# Side-chain chemistry at a nanobody interface with a Pam3 gp18 domain protein

The site on the cyanophage baseplate Pam3 plug gp18 domain-containing protein, from Pseudomonadota, posed a mixed chemical problem. Hydrophobic side chains on its strands lay beside loops bearing charged and polar groups, so a binder had to cover a greasy surface without stranding polar atoms away from water. Single edits to a nanobody were compared at this site, each made on the best design so far. All structures and binding outcomes came from computed models, and none was measured.

Target sequence: MATYEIPLSPSNQRFKVTLNGIAYQLSLVWRNSSIGGWYLDIAQPDGTPLVTGIPLTLGTSIIEQYQHKIPGQLFVITRDGQNPTFDGLGTTTKLYWVDP

Starting nanobody: QLQLQESGPGLVKPSETLSLTCTVSGGSVSNSKYLWGWIRQPPGKGLEWIGHIFSVQIADYNPSLENRVTISVDTSKNQFSLKLSSVTAADTAVYYCARRRIGDGYTDPLYYDYRGQGTLVTVSS

The predicted pose of the binder on its target:
Amino acid sequence: MATYEIPLSPSNQRFKVTLNGIAYQLSLVWRNSSIGGWYLDIAQPDGTPLVTGIPLTLGTSIIEQYQHKIPGQLFVITRDGQNPTFDGLGTTTKLYWVDP
Amino acid sequence: QLQLQESGPGLVKPSETLSLTCTVSGGSVSNSKYLWGWIRQPPGKGLEWIGHIFSVQIADYNPSLENRVTISVDTSKNQFSLKLSSVTAADTAVYYCARRRIGDGYTDPLYYDYRGQGTLVTVSS
């Protein structure tokens, strides 16, 4: 079972990554709403959306409901066990991919 | 009732690897609601967070130790373990294994809802 950290930084970002041999485009955006937090969009490399608006939260895989589109798991872990902060992305908040 | 029990050698020679195991009873090390952690207290000093593991395979470590530390899980024995390589006298401490519920509202990385009794590990020739 291969597990990979997806490197991030505390900024809105969009990049391509290959996971389980399949290429994706990932976008991370901080939303300042009353429920503020980091959100992930997953798209095909050409930008065609697969899943949008996934909050980064701890617990089960954040893509558990989307296995038919994105085979694998994504886990969020934080140093204090609480939901991510803006500045913590990439350091105290980490995103891990686990192959199916 | 959940119980956590540390086990392992109490004496480790410098430059060798410190290895401890935490046996979990009354709960499952595989439970994804929890972080399973190691902390330590050197003599006369405060507690220091070593790291924790989540979902059997996802670990985060204190940056000051991350080059020397591994936390792993054995689900068949319901245990999680600490390995700390290249030890020195500075690694002498009481080591505790601990459990923490995700999203518990506490921001202190040293907060845990259950902790073992601790085991003293001395690094000495």
């Amino acid at each position: 079972m291969a597990t990979y950290e997806i490197p991030l930084s505390p900024s809105n970002q969009r990049f391509k990554v290959t996971l389980n041999g399949i290429a994706y485009q990932l976008s991370l955006v901080w939303r300042n709403s009353s429920i503020g937090g980091w959100y992930l969009d997953i798209a095909q490399p050409d930008g065609t959306p697969l899943v949008t608006g996934i909050p980064l939260t701890l617990g089960t895989s954040i893509i558990e409901q989307y296995q038919h589109k994105i085979p694998g798991q994504l886990f969020v872990i934080t140093r204090d066990g609480q939901n991510p902060t803006f500045d913590g992305l990439g350091t105290t908040t980490k995103l891990y991919w686990v192959d199916p | 009732q959940l119980q956590l029990q540390e086990s392992g050698p109490g004496l480790v020679k410098p430059s060798e690897t410190l290895s401890l195991t935490c046996t979990v009873s009354g709960g499952s090390v595989s439970n994804s609601k929890y972080l399973w952690g190691w902390i330590r207290q050197p003599p006369g000093k405060g507690l220091e967070w070593i790291g924790h593991i989540f979902s059997v395979q996802i670990a985060d470590y204190n940056p000051s130790l991350e080059n020397r530390v591994t936390i792993s899980v054995d689900t068949s024995k319901n245990q999680f373990s600490l390995k700390l390589s290249s030890v020195t006298a500075a690694d002498t401490a009481v080591y505790y294994c601990a459990r923490r519920r995700i999203g518990d509202g506490y921001t202190d990385p040293l907060y845990y809802d259950y902790r073992g009794q601790g085991t003293l590990v001395t690094v000495s020739s």

Residues are numbered sequentially along each chain, not by an antibody scheme.

In the starting model, the binder's CDR2 lay across target F75, I77 and Y96 and met the positive charges of target R79 and K94. CDR3 followed the target loop from D80 to Q82.

## CDR1 and CDR3 at the target loops

Carrying S32F, the nanobody was probably a weaker binder than the starting design. In CDR1, S32 had only grazed target G59 and T60, and the phenylalanine design could not be placed reliably. A large ring may have been too bulky so close to this loop.

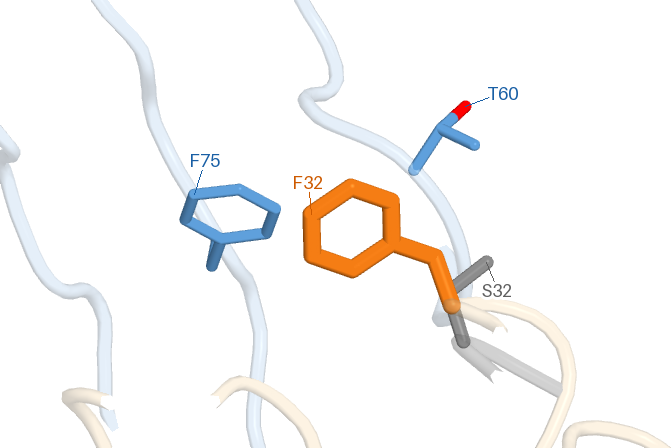
Binder edit S32F, with the old side chain in gray, the new one in orange, and target T60 and F75 in blue. The close-ups each come from a single predicted structure, whose polar contacts are dashed; only those that persist from model to model count as bonds in the text.

P109K appeared detrimental to predicted binding. This CDR3 proline had made slight contact with target R79, and the lysine design gave no dependable structure. A positive charge near the arginine, or the loss of proline's backbone restraint, could have been responsible.

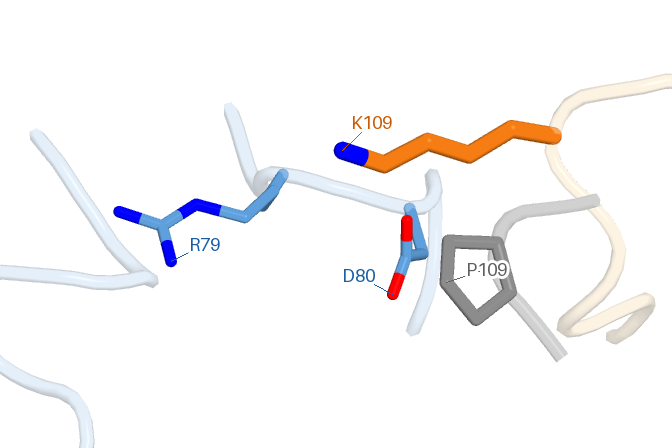
Binder edit P109K with target R79 and D80.

Consider R100K, which tended to improve predicted binding and was carried forward. In CDR3, R100 had donated a hydrogen bond to the backbone of target D80, whereas lysine only brushed target D80 and Q82. Binder D104, however, gained a backbone hydrogen bond to target Q82. The smaller cationic group may have let CDR3 settle better against the loop.

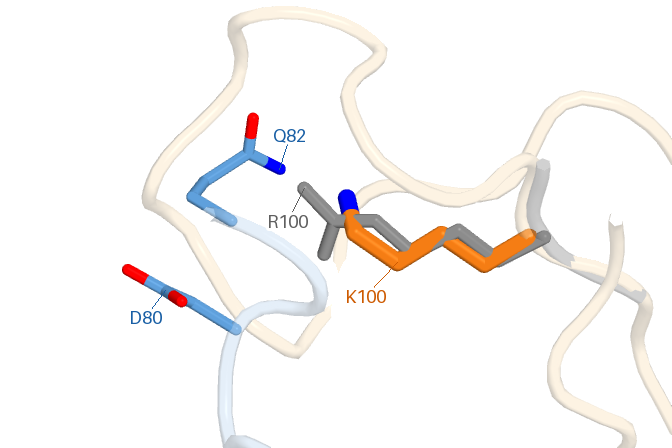
Binder edit R100K with target D80 and Q82.

## The charged patch and its neighboring loops

D60L in the binder: likely poorer in predicted binding than the best design so far. In CDR2, D60 had formed salt bridges with target R79 and K94. Leucine rested against target I77, T78 and K94 instead, and nearby CDR2 contacts shifted. Nonpolar contact apparently did not make up for removing the counter-charge to these basic residues.

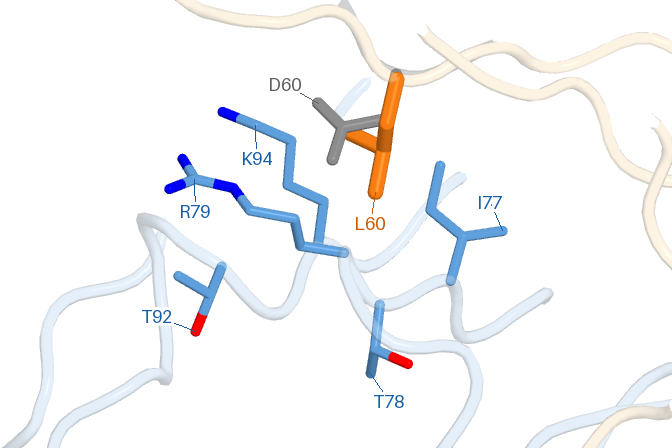
Binder edit D60L with target I77, T78, R79, T92 and K94.

Carrying D104G, the nanobody was expected to bind more weakly than the best design so far. Binder D104 had hydrogen-bonded to target Q82 through both side chain and backbone, while glycine scarcely reached it. Binder K100 gained a hydrogen bond to the backbone of target D80, but the lost bonds, and perhaps a more flexible CDR3, seemed to outweigh it.

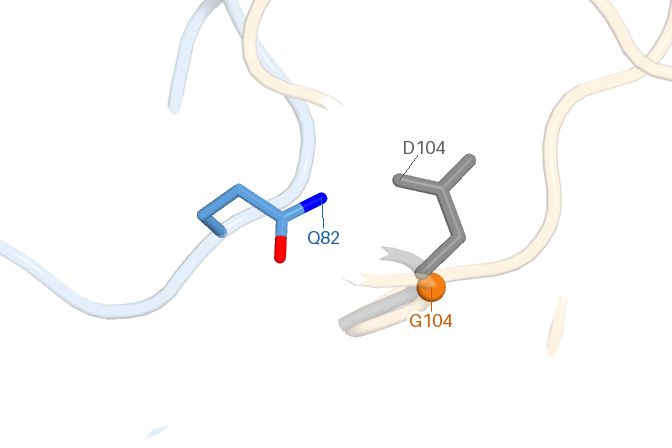
Binder edit D104G with target Q82.

S32T appeared beneficial to modelled binding and joined R100K in the best design so far. Where serine had skimmed target G59 and T60, threonine sat against both. CDR2 also adjusted: binder V56 reached target F75, binder F54 traded target G59 and F75 for L58, and binder H52 lost its hydrogen bond to the backbone of target T78. Together with S32F, this suggested room for an added methyl group but not for a ring.

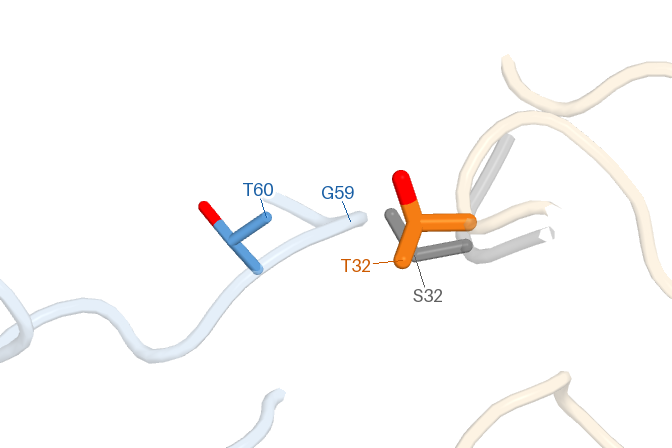
Binder edit S32T with target G59 and T60.

Consider D60S, which tended to worsen predicted binding greatly. In the best design so far, binder D60 was paired with target R79, and with serine no reliable binding arrangement emerged. A short, neutral hydroxyl side chain presumably could not stand in for the carboxylate.

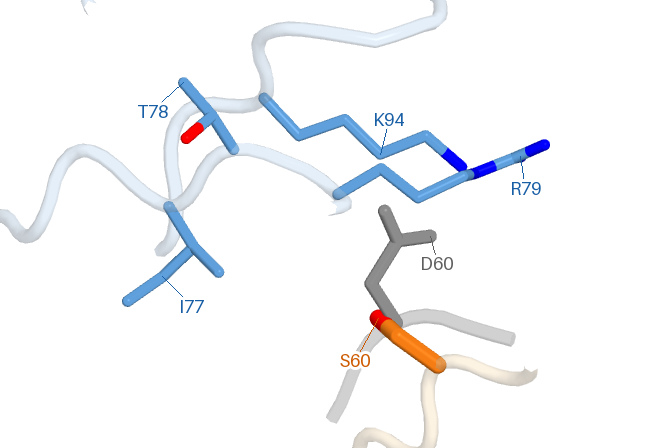
Binder edit D60S with target I77, T78, R79 and K94.

V56E in the binder: predicted to be a poorer binder than the best design so far. The CDR2 valine had leaned on target F75, whereas glutamate found no lasting partner. Among other shifts, binder H52 recovered its bond to the backbone of target T78 and binder T32 lost target T60. A charged group was probably a poor match for the phenyl ring.

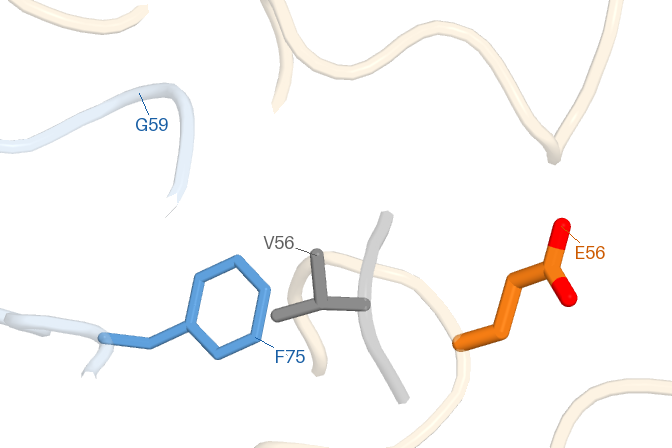
Binder edit V56E with target G59 and F75.

Carrying D60Y, the nanobody was predicted to be a far weaker binder than the best design so far. The edit removed the acid that paired with target R79, and the resulting complex was too uncertain to interpret. Lost charge was a plausible cause, possibly compounded by the ring's bulk.

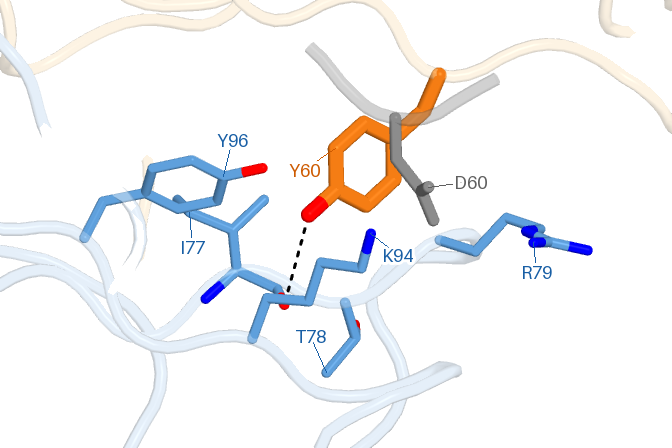
Binder edit D60Y with target I77, T78, R79, K94 and Y96.

G103Q appeared inconsequential for predicted binding and was not retained. Glutamine preserved the backbone-to-backbone hydrogen bond between this CDR3 position and target G81, and added bonds to target N83 and the backbone of target L58. Elsewhere, binder H52 gained contacts while binder T32, V56 and T107 lost some, so the changes may have cancelled out.

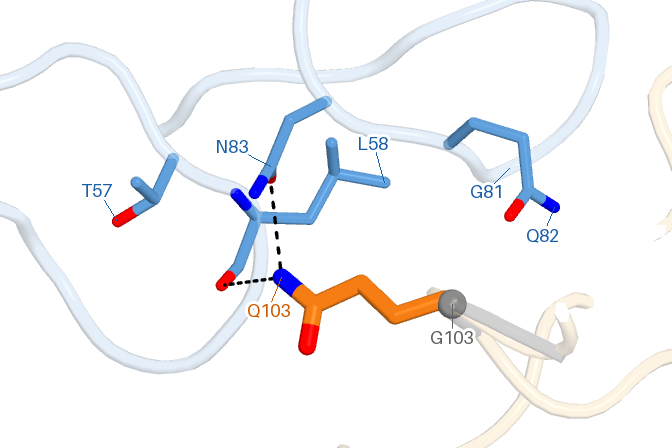
Binder edit G103Q with target T57, L58, G81, Q82 and N83.

Consider D60N, which tended to worsen computed binding sharply. Aspartate had supplied the salt bridge to target R79, and the asparagine design had no trustworthy placement. Because asparagine is nearly the same size and shape but neutral, this comparison pointed to charge as the important property.

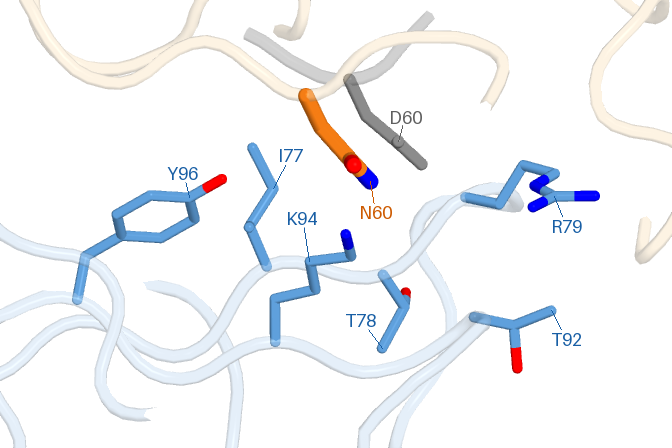
Binder edit D60N with target I77, T78, R79, T92, K94 and Y96.

## The strand surface and its borders

F54L in the binder: likely a far better binder than the best design so far, according to the models. The CDR2 phenylalanine had touched target L58 and I77, and leucine kept only I77. Binder L35 and H52, however, now also closed around target I77, and H52 regained its hydrogen bond to the backbone of target T78. The smaller side chain probably allowed its neighbors to approach the strand. The edit was carried forward with R100K and S32T.

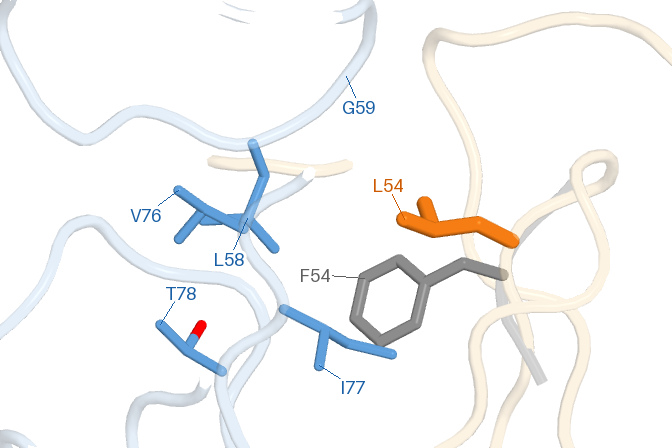
Binder edit F54L with target L58, G59, V76, I77 and T78.

Carrying V56Y, the nanobody was expected to be a weaker binder than the best design so far. Valine's contact with target F75 disappeared, and tyrosine held no consistent contact of its own. Binder S55 met target F75 and binder D60 paired with target K94, but these gains seemingly fell short of replacing the valine's hydrophobic contact.

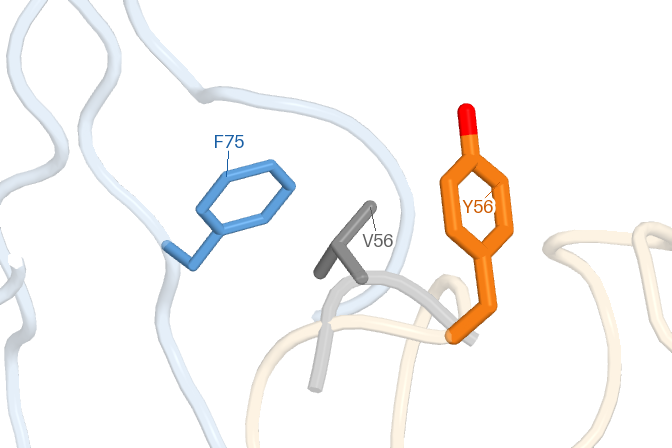
Binder edit V56Y with target F75.

A59L appeared strongly detrimental to predicted binding. In the best design so far, this CDR2 alanine lay at the fringe of target I77 and Y96. Leucine made a backbone hydrogen bond to target Y96, and binder Q57 reached target T3. Meanwhile binder T32, V56 and D60 lost their contacts with target T60, F75 and I77, respectively. The larger residue may have displaced CDR2, although the contacts did not explain the size of the penalty.

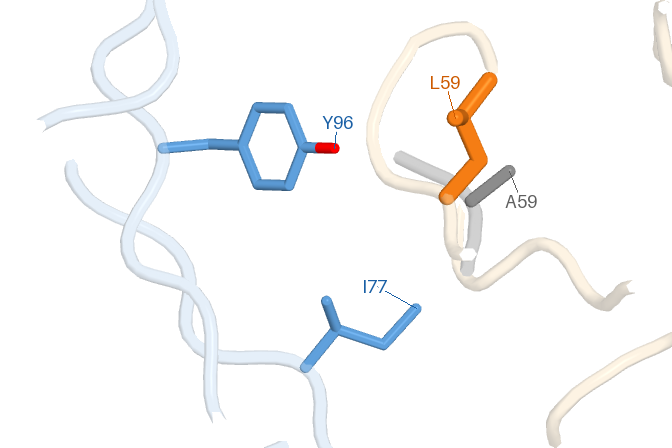
Binder edit A59L with target I77 and Y96.

Consider D60W, which tended to worsen modelled binding by a wide margin. Aspartate had touched target I77 and paired with target R79. Tryptophan spread over target I77 to R79 and T91 to K94, but the salt bridge was gone and binder P63 lost contact with target R79. Broad coverage seemed no substitute for complementary charge.

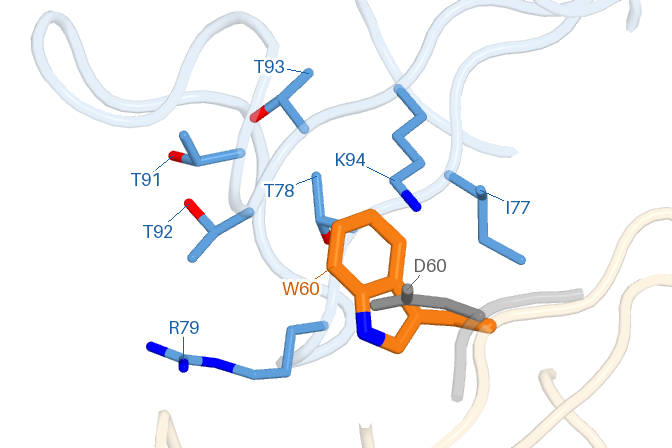
Binder edit D60W with target I77 to R79 and T91 to K94.

V56F in the binder: likely on par with the best design so far in predicted binding, so valine stayed. Phenylalanine kept the contact with target F75 and extended to target T60. Binder D60 gained a salt bridge to target K94, while binder L54 lost target I77. The contrast with tyrosine and glutamate suggested that this position tolerated extra size if the side chain remained nonpolar.

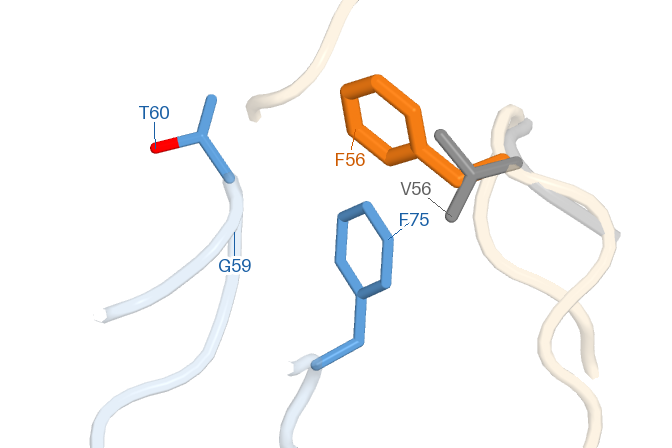
Binder edit V56F with target G59, T60 and F75.

Carrying T107S, the nanobody was probably no different in computed binding from the best design so far, and threonine was kept. Both residues made only glancing contact with target D80 and Q82. The methyl group at this CDR3 position apparently contributed little.

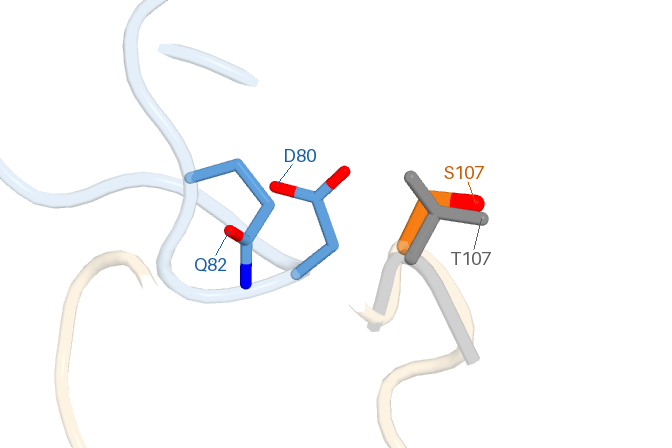
Binder edit T107S with target D80 and Q82.

A59Y appeared detrimental to predicted binding. As with leucine, alanine's light contact with target I77 and Y96 gave way to a backbone hydrogen bond to Y96, and binder Q57 engaged target T3. Binder D60 also paired with target K94, but binder T32, L54 and V56 lost target T60, I77 and F75, respectively. Both larger residues thus seemed to disturb the surrounding fit.

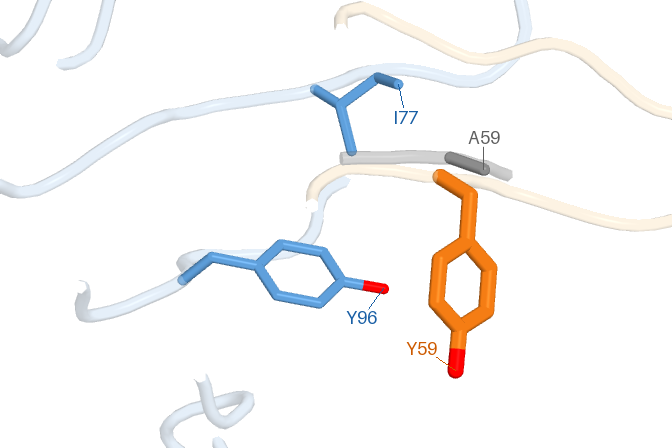
Binder edit A59Y with target I77 and Y96.

Consider H52A, which tended to worsen modelled binding. The CDR2 histidine had lain against target I77 and R79 while hydrogen-bonding to the backbone of target T78. Alanine retained only a faint contact with I77, although binder K100 gained one with target D80. The imidazole ring probably suited this boundary between nonpolar and polar surface because it could serve both.

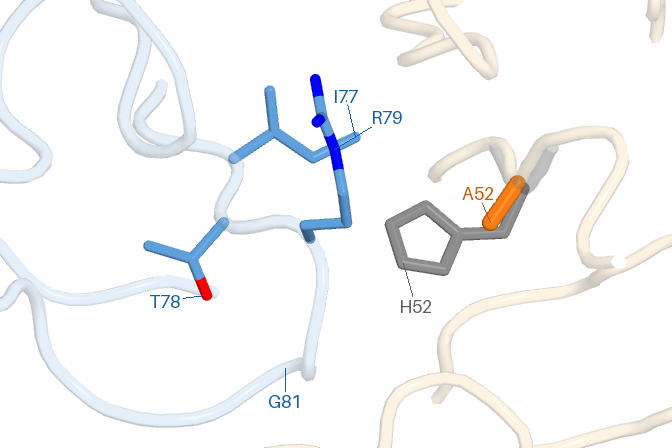
Binder edit H52A with target I77, T78, R79 and G81.

## The whole interface

The best design overall carried S32T, F54L and R100K. It was predicted to bind far better than the starting nanobody, and its interface was modelled with confidence.

Final nanobody: QLQLQESGPGLVKPSETLSLTCTVSGGSVSNTKYLWGWIRQPPGKGLEWIGHILSVQIADYNPSLENRVTISVDTSKNQFSLKLSSVTAADTAVYYCARKRIGDGYTDPLYYDYRGQGTLVTVSS

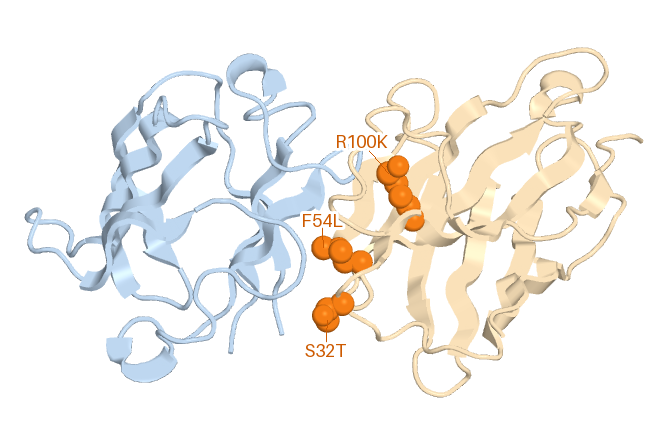
The final complex, with the target in pale blue, the binder in pale orange and the side chains that differ from the start as orange spheres.

The predictions favored a compact hydrophobic surface over the target strands. Binder L35, L54 and I58 gathered around target I77, with binder V56 and I58 covering target F75. Leucine was much preferred to phenylalanine at binder position 54, while position 56 accepted valine or phenylalanine. Histidine at binder position 52 joined this patch to the target backbone at T78.

The most consistent preference was for a negative charge at binder position 60, opposite target R79, which binder W49 and P63 also contacted. Every neutral replacement tried was disfavored, whether small, polar or hydrophobic. Along target G81 and Q82, the models placed backbone hydrogen bonds from binder residues 103 to 106 and favored keeping the side chain of D104, with lysine preferred to arginine at binder position 100. At the other target loop, binder I102 covered L58, and a small threonine at binder position 32 suited target T60.

The predictions argued against bulky residues at binder positions 32 and 59, glutamate or tyrosine at 56, lysine at 109, and trimming away the side chains at 52 or 104. They favored matched charge and side chains sized to fit their neighbors over simply touching more of the target.